Q: The target is dTDP-4-dehydrorhamnose 3,5-epimerase from Bacteroidota.

Its sequence is: MKNQPQIIQGNIHEDERGKLFYANEFDLSEVKRYYIIEHPDTLVIRAWQAHKREQKWFQVISGSFLVAVVQPDDWENPSEKLEVREFVLNADENQILHIPGNFANGFKALKKNSRMIVFSDFSLEESSKDNFRFDSKLWFDWN

The starting minibinder is: GYDEVIATLSEAIRPAVEDDGNPTASARAVAALLRLKRSVKKLRAADTPEERQEIREDIQRQLQDSAERFSEAVASGALSVRGLSLVRSLLDSQ

A: All structures and effects on binding here are computed predictions, presumably reasonable guesses, but not measurements.

Q: What does R28Y/L91P do to the binder?

A: It performs about like the start in silico, so neither mutation is kept. In helix 2, Tyr28 replaces arginine's salt bridge to target Glu93 with a hydrogen bond and packs against Glu93 and Val88. Binder Asp20 loses its salt bridge to target Lys111. Position 91, in helix 4, has no lasting target contact either way.

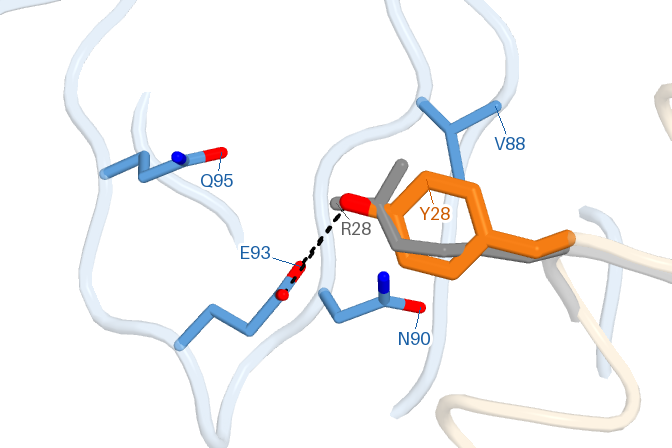
R28Y is shown with the old side chain in gray, the new one in orange, and target Val88, Asn90, Glu93 and Gln95 in blue. The close-ups each come from a single predicted structure, whose polar contacts are dashed; the text follows the consensus of the predictions, so the two can differ.

Q: What about P23Q/V30I?

A: This mutant outperforms the start by a wide margin in silico and becomes the best design so far. In helix 2, Ile30 rests against target Leu110, which valine only grazes, while position 23 stays peripheral. Binder Val17 gains a backbone hydrogen bond with target Lys112, and binder Asn22 engages target Gly63 and Asp92, although binder Asp20 and Ala27 lose contacts. A fuller hydrophobic fit may help, but neither mutation can take sole credit.

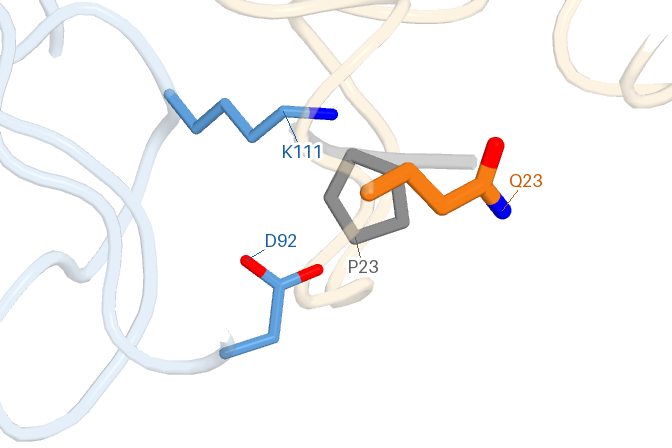
P23Q is shown with target Asp92 and Lys111.

Q: How does E18P fare?

A: It greatly underperforms the best design so far in silico. Glu18, in helix 1, only brushes target Lys112, and proline has no steady partner. The new contacts of binder Val17 and Asn22 disappear, suggesting that proline distorts the nearby backbone.

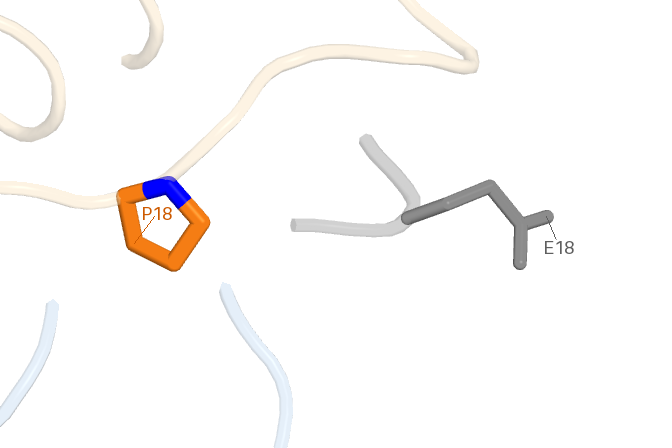
E18P is shown with the old binder laid onto the new pose and no target residue close enough to draw.

Q: And E18D?

A: This also underperforms heavily in silico. Aspartate keeps the charge on a shorter side chain, yet the binder cannot be placed reliably on the target. Glutamate's faint contact with target Lys112 does not explain so large a drop.

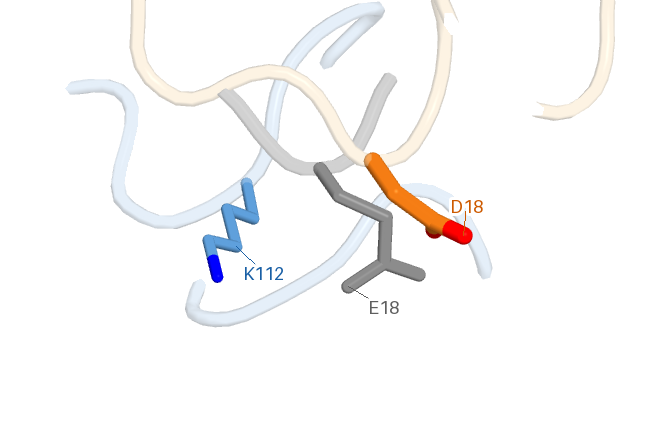
E18D is shown with target Lys112.

Q: What happens with Q23R/K37Y?

A: In silico, it underperforms by a wide margin. Beforehand, both helix 2 residues just skim the target, Gln23 at Asp92 and Lys111, and Lys37 at Asn143. The mutant has no trustworthy bound arrangement, so the responsible mutation is unclear.

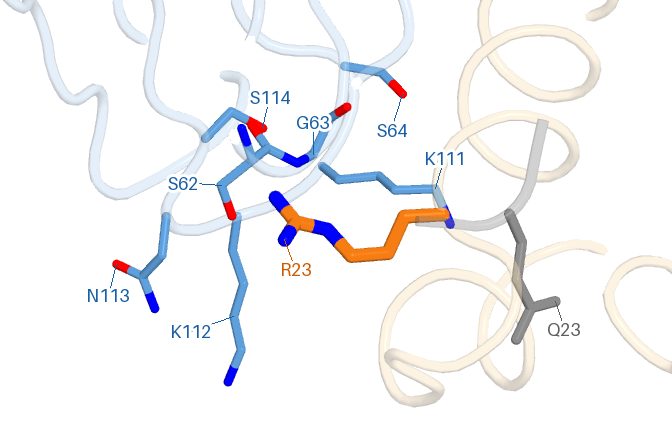
Q23R is laid onto the earlier design's pose, near target residues including Ser64, Lys111 and Lys112.

Q: What does N22L do?

A: It underperforms in silico. Asn22, in the loop before helix 2, hydrogen bonds to the backbone of target Gly63 and lies against Ala91 and Asp92. Leucine instead leans on target Ser62 and Gly63. Its side chain cannot hydrogen bond, and it may suit the loop less well.

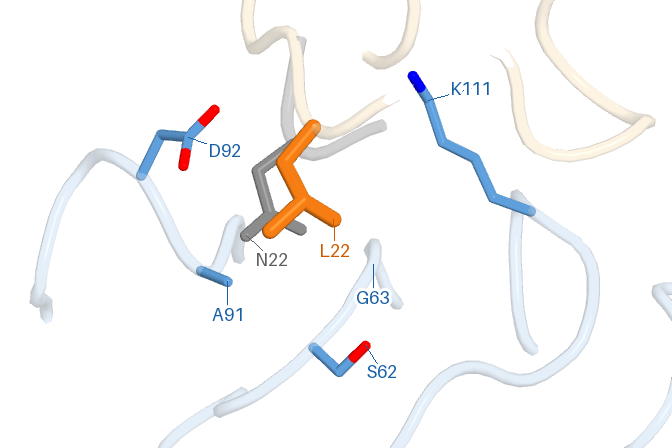
N22L is shown with target Ser62, Gly63, Ala91, Asp92 and Lys111.

Q: How about I30V/S80A?

A: The pair underperforms in silico. Valine again scarcely reaches target Leu110, and binder Asn22 loses its hold on target Gly63 and Asp92. Loop position 80 has no steady target contact as either residue. That points toward a preference for isoleucine at 30, without isolating it.

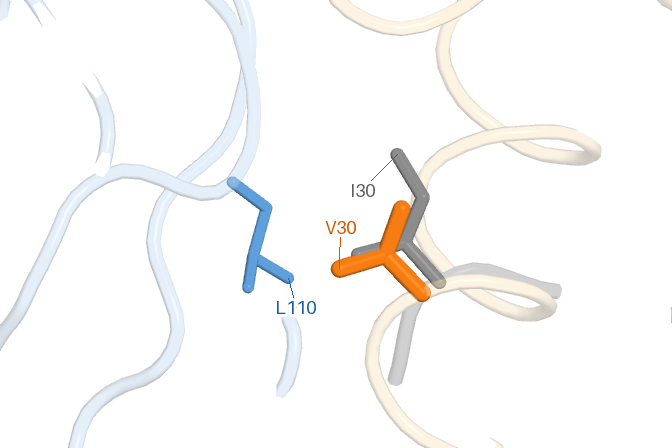
I30V is shown with target Leu110.

Q: And R38L?

A: It severely underperforms in silico. Arg38, in helix 2, forms a salt bridge with target Glu86 and lies against Phe140 and Asp141. With leucine, no dependable complex emerges, suggesting that this site needs arginine's charge, reach or both.

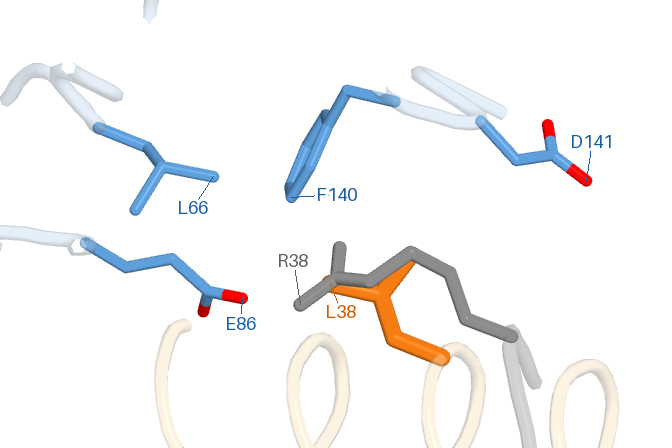
R38L is shown with target Leu66, Glu86, Phe140 and Asp141.

Q: What does R28Y do alone?

A: It outperforms in silico and joins P23Q/V30I in the best design so far. Tyrosine again trades the salt bridge with target Glu93 for a hydrogen bond and packing on Val88 and Glu93, so a ring with a polar tip seems to suit this mixed surface. Binder Ala27 regains target Leu110, while binder Val17 and Asn22 lose their hydrogen bonds. Helix-breaking Pro91 may mask the benefit in the earlier mutant, but the backgrounds also differ.

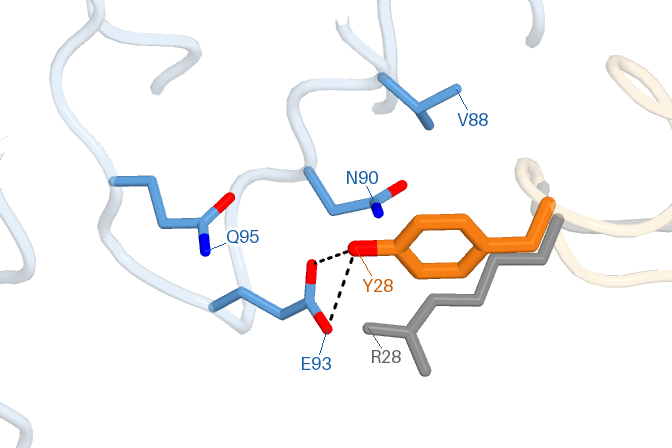
R28Y is shown with target Val88, Asn90, Glu93 and Gln95.

Q: How does N22Y compare?

A: In silico, it underperforms sharply. Asn22 now has no steady target contact, and tyrosine merely grazes target Lys111, while binder Thr24 gains packing on target Glu93. These contacts do not account for the decline.

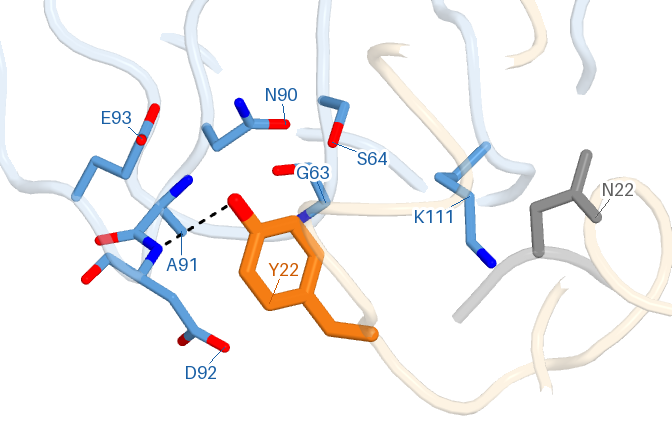
N22Y is shown near target Gly63, Asp92 and Lys111, with the old binder laid onto the new pose.

Q: What about K37R/K41G?

A: This helix 2 mutant greatly underperforms in silico. Arg37 keeps lysine's hydrogen bond to the backbone of target Asn143 and adds packing there. Gly41 loses both a salt bridge to target Asp141 and a hydrogen bond to Asn143. Those losses and glycine's flexibility are plausible causes, though the mutations are not separated.

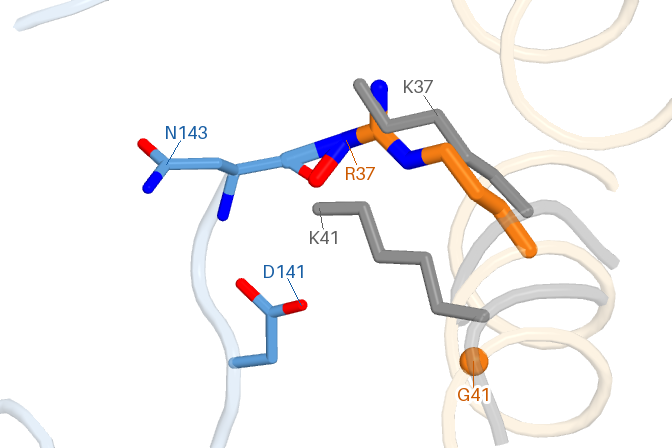
K37R/K41G is shown with target Asp141 and Asn143.

Q: And N22W?

A: It underperforms by a large margin in silico. Unlike asparagine, tryptophan settles against target Ser64, Leu110 and Lys111, and binder Thr24 also gains packing. However, binder Ala27 loses target Leu110, and binder Lys41 loses its bond to target Asn143. Leucine, tyrosine and tryptophan all fall short, so this loop probably prefers a small polar residue.

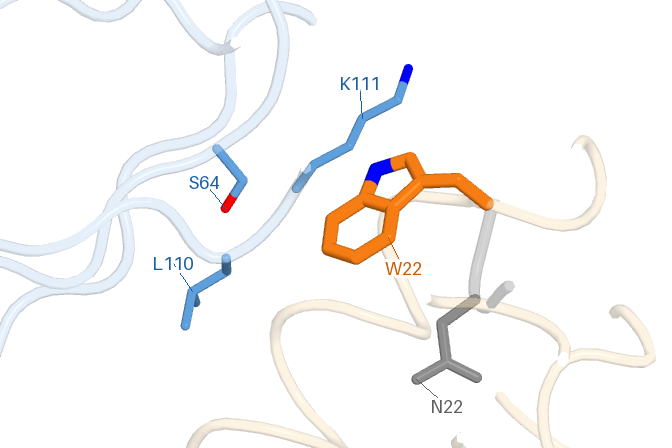
N22W is shown with target Ser64, Leu110 and Lys111, the old binder laid onto the new pose.

Q: What happens with P15I?

A: The mutant outperforms in silico and becomes the best design so far. Pro15 rests on target Lys112, whereas isoleucine has no steady target partner. Its neighbors gain instead: binder Ala16 and Val17 form backbone hydrogen bonds to target Lys111, and Val17 packs against target Thr42. Removing proline may let the end of helix 1 sit more favorably.

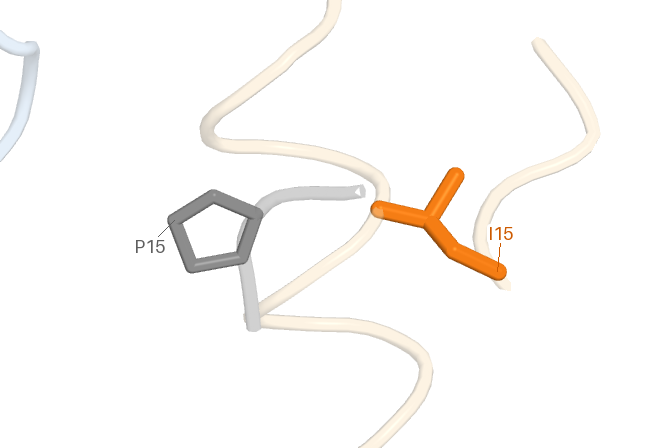
P15I is shown with the old binder laid onto the new pose and no target residue near enough to draw.

Q: How does V17Y fare?

A: It roughly ties in silico and is not kept. Valine touches target Thr42 and Lys112 and bonds through its backbone to Lys111. Tyrosine keeps Thr42, reaches Leu110 and hydrogen bonds to Lys108. Binder Gln23 and Leu34 gain contacts, but Ile30 loses target Leu110, so gains and losses may cancel.

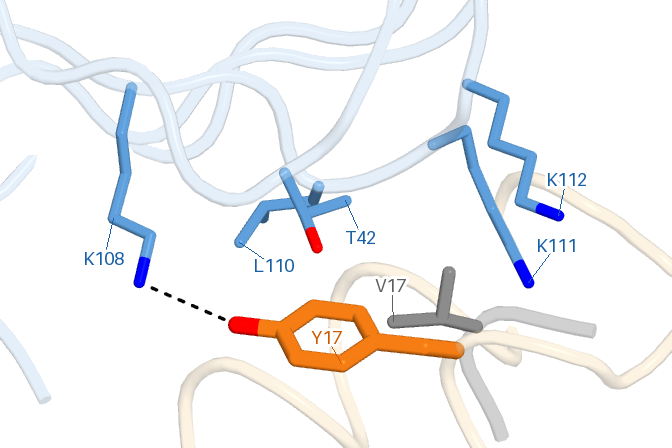
V17Y is shown with target Thr42, Lys108, Leu110, Lys111 and Lys112.

Q: What about S26D?

A: Performance is essentially unchanged in silico, so serine stays. Its hydrogen bond from helix 2 to target Lys111 becomes a salt bridge with packing, and binder Gln23 also meets that lysine. The cost of drawing a charge out of water may offset the pairing.

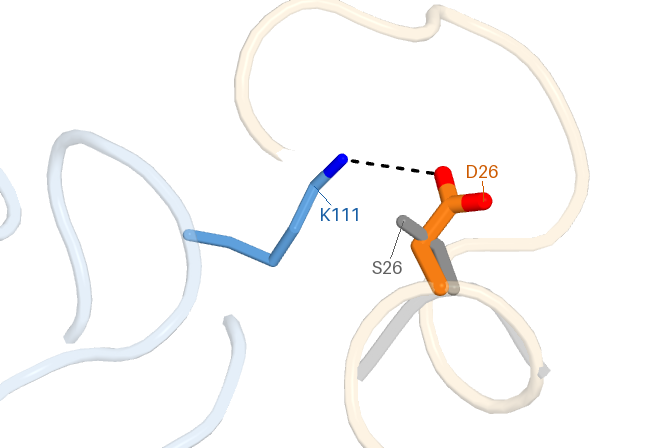
S26D is shown with target Lys111.

Q: What does E18D do on this background?

A: It comes out about level in silico, and glutamate stays. Either acid now forms a salt bridge with target Lys112. Given the earlier steep drop, tolerance of aspartate apparently depends on the rest of the binder.

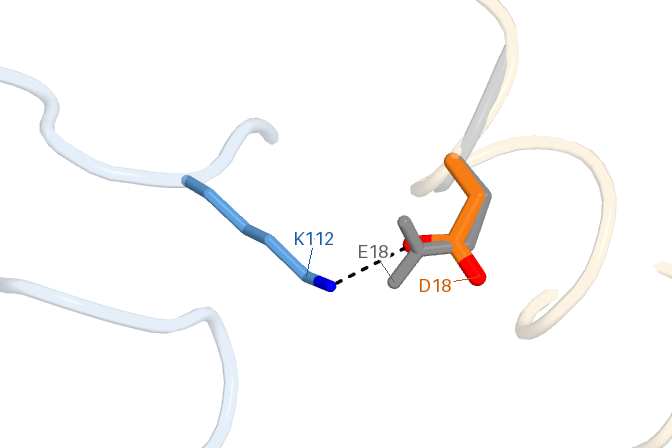
E18D is shown beside target Lys112.

Q: And A27T?

A: In silico, it about matches the best design so far and is not carried forward. Threonine, in helix 2, keeps alanine's contact with target Leu110, adds Ser64 and Lys111, and hydrogen bonds to Asn90. Binder Thr24 and Ile30 lose their packing on Asn90 and Leu110, respectively, so the contacts seem merely redistributed.

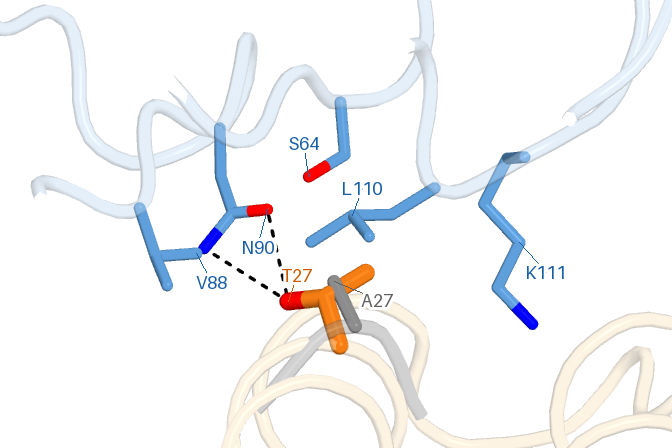
A27T is shown with target Ser64, Val88, Asn90, Leu110 and Lys111.

Q: Which design is best overall?

A: The P15I/P23Q/R28Y/V30I mutant, which far outperforms the start in silico and has a confidently predicted interface.

Its sequence is: GYDEVIATLSEAIRIAVEDDGNQTASAYAIAALLRLKRSVKKLRAADTPEERQEIREDIQRQLQDSAERFSEAVASGALSVRGLSLVRSLLDSQ

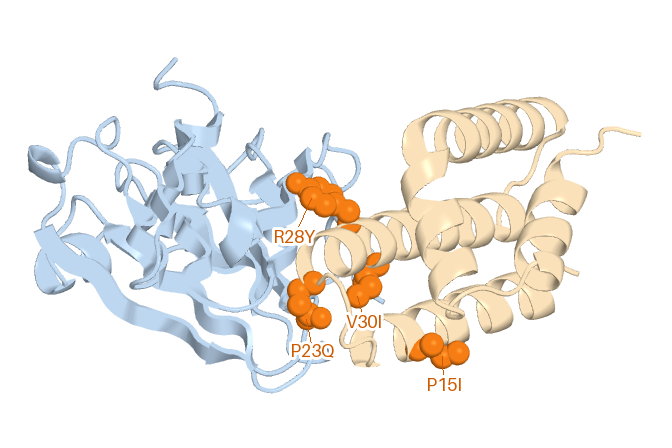
The final complex is shown with the target in pale blue, the binder in pale orange and side chains that differ from the start as orange spheres.

Q: What does this target want from a binder?

A: The predictions favor a helix 2 with tyrosine at 28 against target Val88 and Glu93, and nonpolar Ala27 and Ile30 against target Leu110. Farther along, they favor long, positive side chains: Arg38 for target Glu86, and probably Lys41 for Asp141 and Asn143.

Target Lys111 and Lys112 are best met by the binder's backbone around 16 to 19, an acid at 18 and serine or aspartate at 26, with isoleucine nearby at 15. The predictions disfavor proline at 15 or 18, bulky hydrophobic residues at 22, and stripping the charge from 38 or, probably, 41. Larger side chains at 17 or 27 bring no clear predicted gain when their new contacts come at a neighbor's expense.